# Designing a nanobody against HPr

HPr is a small bacterial phosphocarrier protein involved in sugar uptake. The site of interest is mostly helical, spanning R21 to H28 and E72 to A80, with loop residues N69, N83 and L84 at its edges.

Target sequence: MVSRIIEITNKSGLHVRPAARLSKAAEHCSSKVEIVYEGTVINAKSLLNIVSKAIAKGTEVELRCTGTNEEEDLEYMAEAFQNLE

Starting nanobody: EVQLVESGGGLVQPGGSLRLSCVGSGRTDSIYTMGWYRQAPGQEPEFLARIPRSGVAKYADSVKGRFTISRDLAKSTVYLQMDYLKPEDTAVYYCNAWLRLTLEDAWGQGTQVTVSS

Every structure and outcome here is computed, and none is measured. Numbering runs sequentially along each chain, without an antibody scheme. Swaps are always in the nanobody, and each trial is compared with the baseline, the best design so far.

## Y32G+R53S+D105E

Would Y32G+R53S+D105E strengthen the predicted grip on HPr? No, it weakens it greatly. In the baseline, CDR1's Y32 lies against the target's H28, E72 and Y76 and hydrogen-bonds to D73. R53 in CDR2 and D105 in CDR3 form salt bridges with the target's E72 and K24. The variant loses a ring and a charge, lengthens an acid, and finds no reliable pose. No single swap can be blamed.

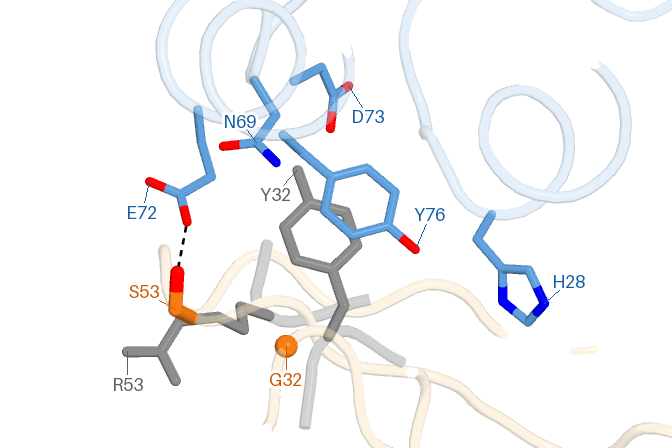
Y32G+R53S near the target's H28, E72, D73 and Y76, with old side chains gray, new ones orange and target residues blue. In every panel, a dashed line is a polar contact in that particular model; the discussion ignores those that don't recur across predictions.

## T33L+R50N+S54W

Does T33L+R50N+S54W favour or disfavour binding? It strongly disfavours it in the prediction. CDR1's T33 and CDR2's R50 both rest on the target's H28, T33 adding a hydrogen bond, while S54 touches the target's N69. Leucine cannot make that bond, asparagine has less reach and tryptophan needs more room. Any of these might explain why the placement becomes uncertain.

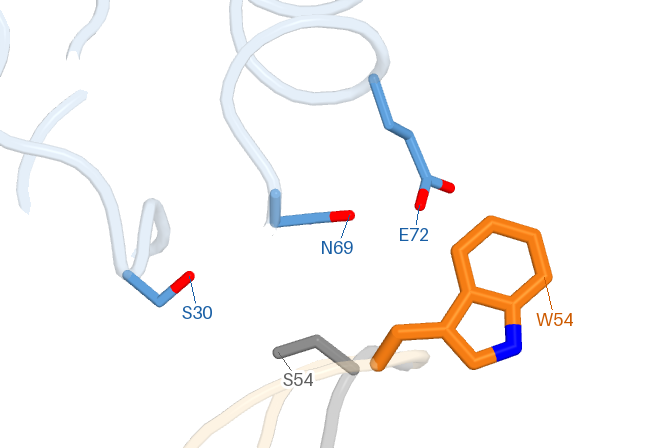
S54W beside the target's S30, N69 and E72.

## T33P+S54R+L103V

If we can afford only improvements, does T33P+S54R+L103V qualify? It doesn't; predicted binding falls steeply. Proline removes T33's hydroxyl and constrains the backbone, while valine shortens CDR3's L103, which lies against the target's R21 and A80. With no dependable model of the complex, the arginine's own effect is hidden.

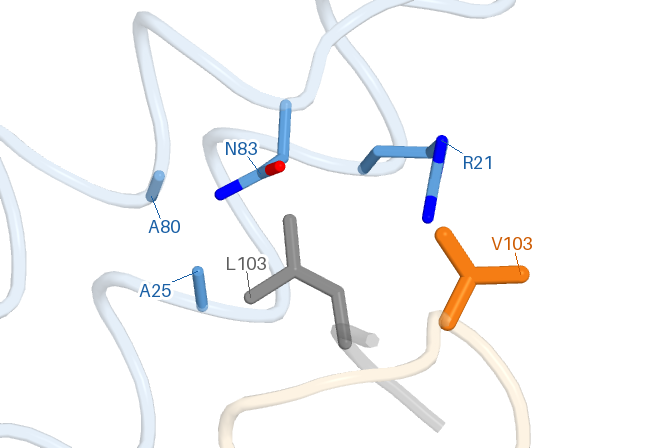
L103V near the target's R21, A25, A80 and N83.

## S54Q+W98S

Does S54Q+W98S strengthen or weaken the modelled complex? It weakens it severely. W98 in CDR3 spans the target's K24, A25, H28 and Y76 and hydrogen-bonds to Y76. Serine cannot cover that surface, a plausible reason why no convincing pose emerges, although S54Q may contribute.

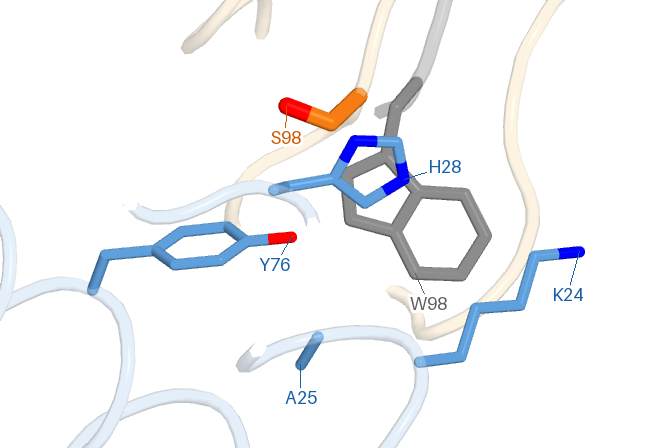
W98S among the target's K24, A25, H28 and Y76.

## Y32V+T33I

Is Y32V+T33I a good idea or a bad one? A bad one; expected affinity drops sharply. Both CDR1 side chains lose the hydroxyls that can bond to the target's D73 and H28, and the ring against its Y76 goes too. The docking becomes unreliable, suggesting that hydrophobic character alone is not enough here.

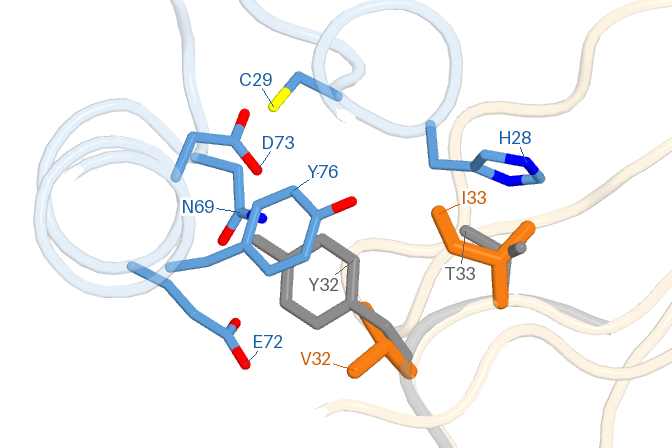
Y32V+T33I near the target's H28, E72, D73 and Y76.

## L103F

Does L103F undermine what the baseline does well? Yes, predicted binding declines. Leucine touches the target's R21 and A80. Phenylalanine keeps A80 and reaches A25, Y76, E79 and N83, but leaves R21. A wider footprint need not be a better fit, and the rigid ring may suit this spot less well.

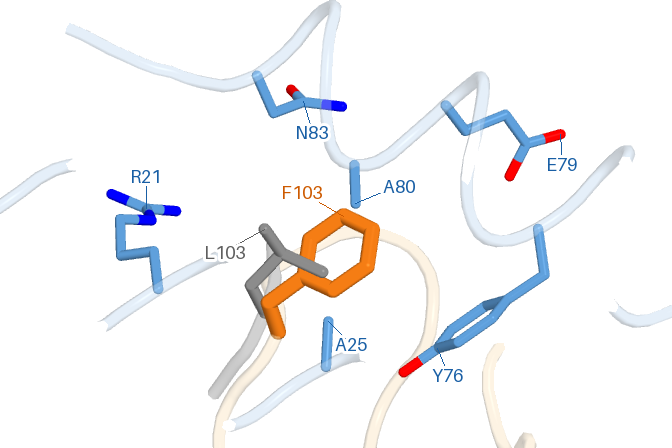
L103F among the target's R21, A25, Y76, E79, A80 and N83.

## T33N+T102P+D105E

Would T33N+T102P+D105E tighten the modelled grip? No, it loosens it greatly. The swaps touch T33's hydrogen bond to the target's H28, the backbone bond from CDR3's T102 to the target's R21, and D105's salt bridge with its K24. Proline may distort the loop, but without a trustworthy pose the causes cannot be separated.

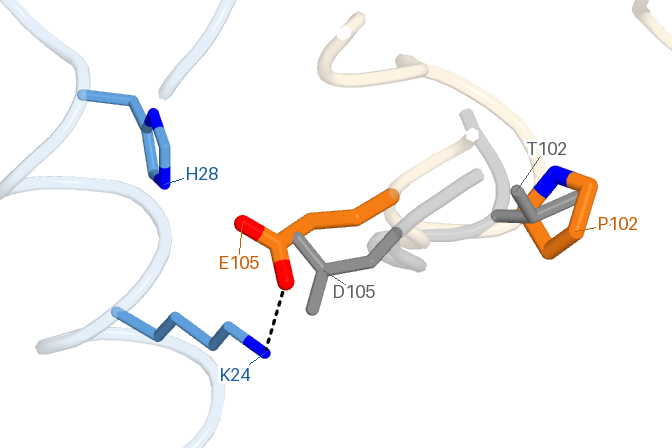
D105E+T102P with the target's K24 and H28.

## R53K+W98F

Does R53K+W98F favour or disfavour binding? It is predicted to disfavour it. Lysine keeps the charge but only grazes the target's E72, where arginine makes a salt bridge. Phenylalanine still covers the target's K24, A25 and H28, but loses both packing and hydrogen bond with Y76. Each conservative swap gives something up, and their shares are unknown.

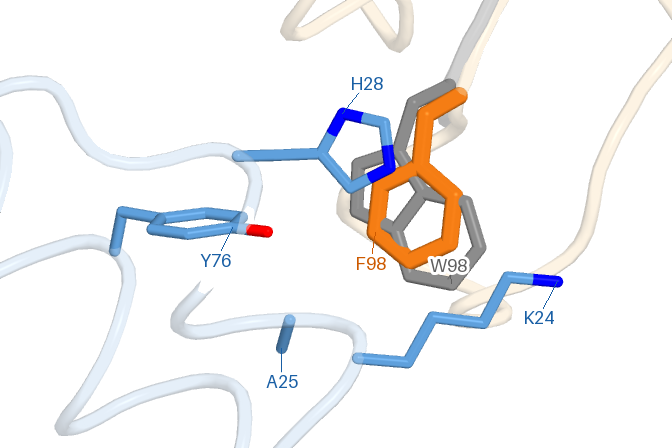
W98F beside the target's K24, A25, H28 and Y76.

## S54G

On a budget for improvements only, does S54G qualify? It does; predicted binding goes up. Serine rests on the target's N69, whereas glycine just brushes N69 and E72. Elsewhere, the nanobody's R50 gains a salt bridge with the target's E27, so the benefit may be indirect, with CDR2 settling differently. S54G joins the baseline.

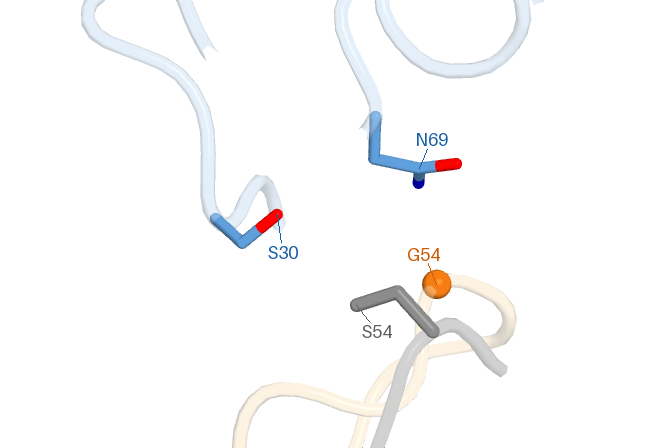
S54G near the target's S30 and N69.

## Y32F

Does Y32F strengthen or weaken the complex? It weakens it in the model. The ring stays against the target's H28 and Y76, but the hydrogen bond to D73 and the packing on E72 disappear. A new salt bridge from the nanobody's K58 to the target's E27 does not compensate. Since only the hydroxyl is removed, that group appears to matter.

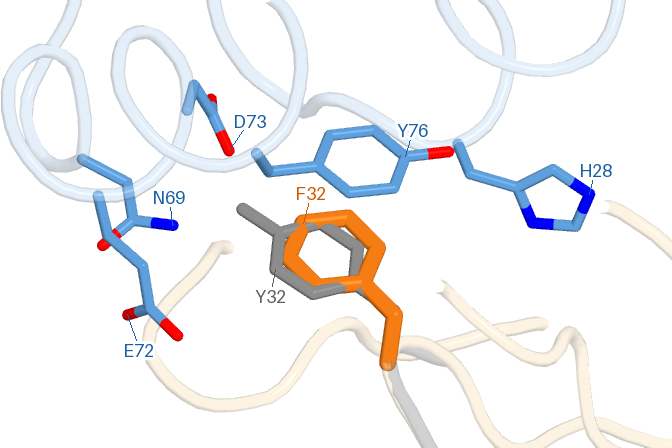
Y32F among the target's H28, E72, D73 and Y76.

## S30R+L99D

Is S30R+L99D a good idea or a bad one? A good one; predicted affinity rises. Neither position 30 in CDR1 nor 99 in CDR3 touches the target steadily, before or after, so contacts do not explain the gain. Loop shape or longer-range electrostatics might. Both swaps are carried forward.

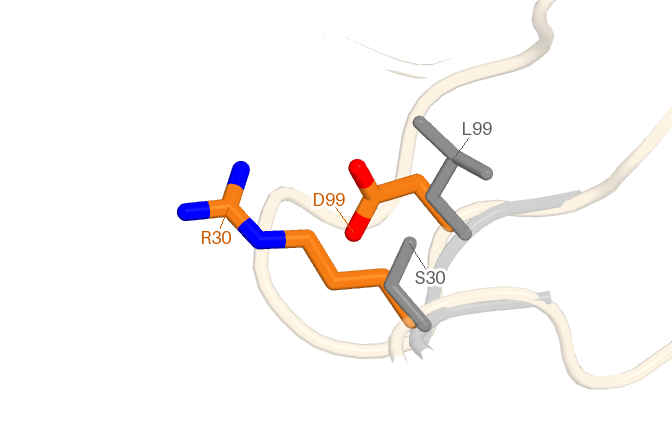
S30R+L99D, with no target residue close enough to draw.

## G54S+W98F+T102G

Does G54S+W98F+T102G undermine the baseline? Yes, predicted binding suffers badly. In this baseline, the backbones of G54 and T102 hydrogen-bond to the target's E72 and R21. The variant undoes a helpful swap, removes the ring NH with which W98 can bond to the target's Y76, and may loosen CDR3. Together, these changes leave no settled pose.

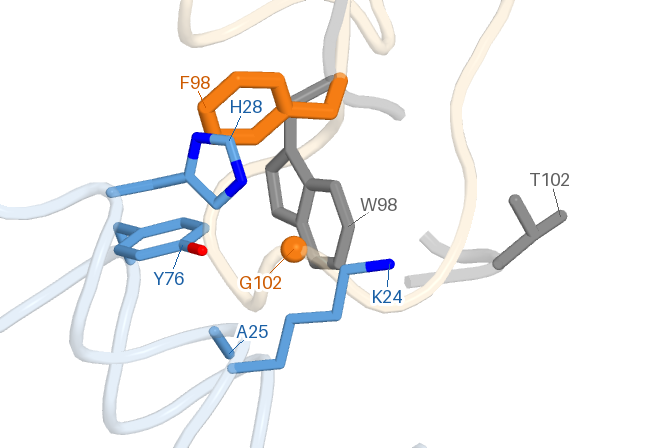
W98F+T102G with the target's K24, A25, H28 and Y76.

## L101T+L103V

Would L101T+L103V strengthen the predicted grip? No, it weakens it drastically. CDR3's L101 now only skims the target's N83, while L103 sits against R21, A80 and N83. Shortening the better-packed leucine is the likelier cause, but that is an inference, as both change and the variant cannot be placed reliably.

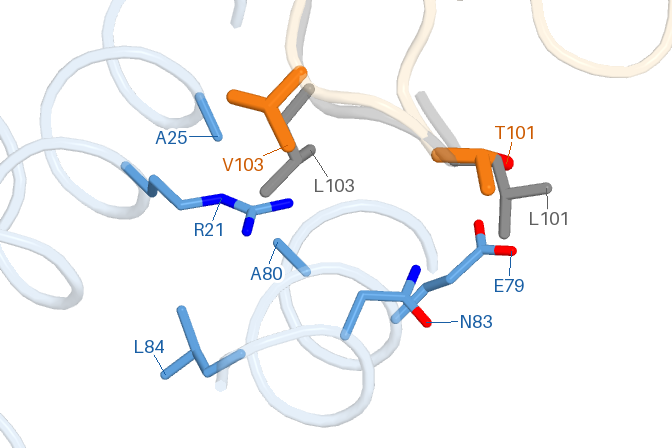
L103V+L101T near the target's R21, E79, A80 and N83.

## G54R+N96S+L101I

Does G54R+N96S+L101I favour or disfavour binding? It is predicted to favour it. R54 trades glycine's backbone bond to the target's E72 for a salt bridge, and neighbouring R53 gains packing against that glutamate. I101 settles against the target's E79, while position 96 in CDR3 makes no lasting contact either way. All three enter the baseline, with the credit undivided.

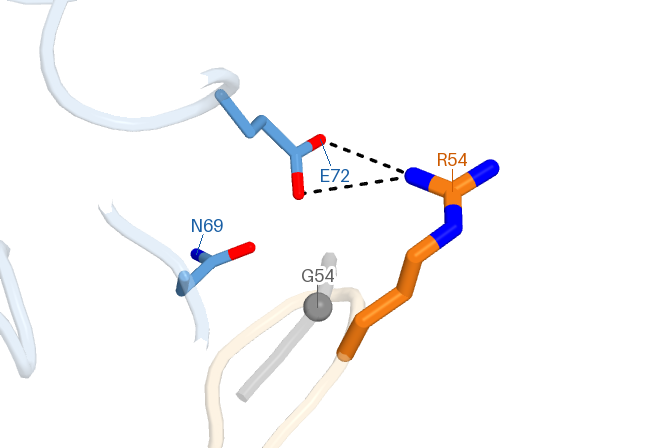
G54R beside the target's N69 and E72.

## R54S

With room only for improvements, does R54S qualify? It doesn't; predicted binding goes down. The salt bridge with the target's E72 gives way to glancing contact with N69 and E72. This isolates arginine's advantage over serine, probably one of reach and charge. It also suggests that T33P+S54R+L103V fares poorly because of its other swaps.

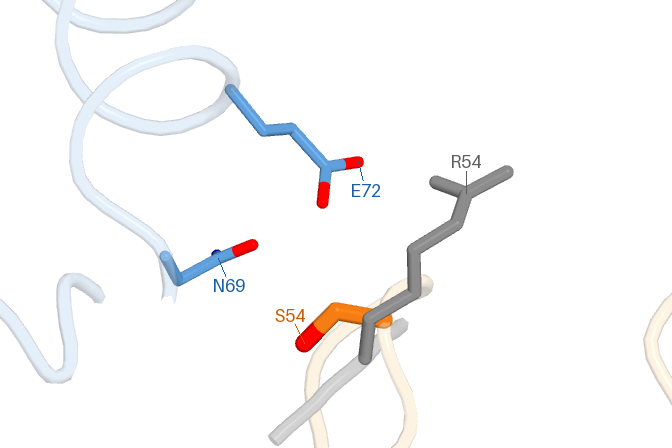
R54S beside the target's N69 and E72.

## W98Q

Does W98Q strengthen or weaken the modelled complex? It weakens it profoundly. Glutamine can hydrogen-bond, but has no broad ring to lay across the target's K24, A25, H28 and Y76. This swap alone leaves the pose unresolved, which points to W98 as an anchor.

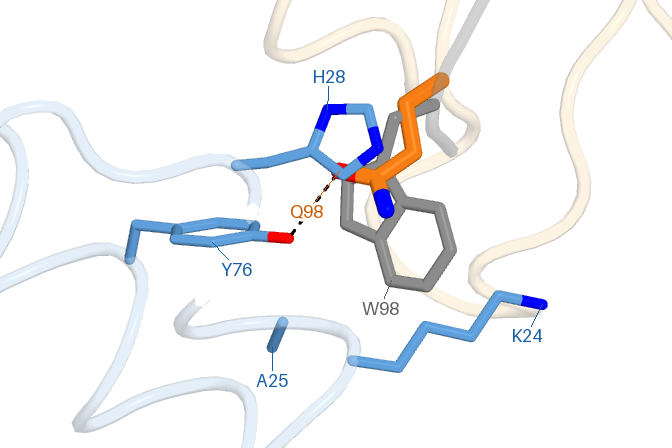
W98Q among the target's K24, A25, H28 and Y76.

## T102D+L103V

Is T102D+L103V a good idea or a bad one? A bad one; expected affinity plunges. An acid might seem to suit the target's R21, but T102 binds it through the backbone, and valine shortens L103's reach toward R21, A80 and N83. No credible pose results. Every variant containing L103V fares this way, though it is never tested alone.

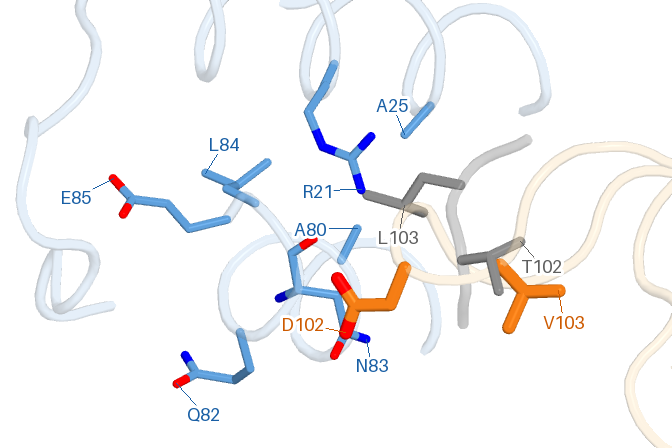
L103V+T102D near the target's R21, A80 and N83.

## The resulting design

The best design carries S30R+S54R+N96S+L99D+L101I. It is predicted to bind far better than the start, with a confidently modelled interface.

Final nanobody: EVQLVESGGGLVQPGGSLRLSCVGSGRTDRIYTMGWYRQAPGQEPEFLARIPRRGVAKYADSVKGRFTISRDLAKSTVYLQMDYLKPEDTAVYYCSAWDRITLEDAWGQGTQVTVSS

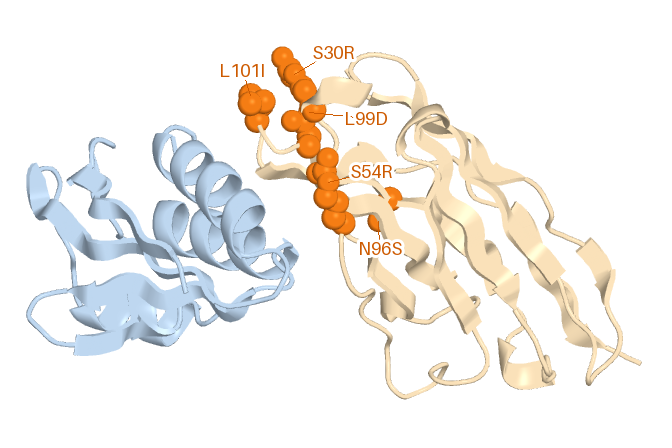
The final complex, with the target pale blue, the nanobody pale orange and side chains that differ from the start as orange spheres.

## What HPr wants from a binder

The predictions favour two aromatic residues that also hydrogen-bond: W98 across the target's K24, A25, H28 and Y76, and Y32 against its E72, D73 and Y76. Leucine at 103 suits the patch formed by the target's R21, A80 and N83.

Around these, the models favour complementary charges: R53 and R54 at the target's E72, R100 at its E79, and D105 at its K24. T33 and R50 hold the target's H28, R50 also bonds to its E27 backbone, I101 rests on its E79, and T102's backbone meets its R21. Of this surrounding group, only position 54 is tested alone, and there arginine and glycine each beat serine.

The predictions argue against replacing W98, removing Y32's hydroxyl or putting phenylalanine at 103. On weaker evidence from combined swaps, they also discourage valine at 103 and changes to T33 or T102. Positions without steady target contact deserve attention too, since S30R+L99D improves predicted binding.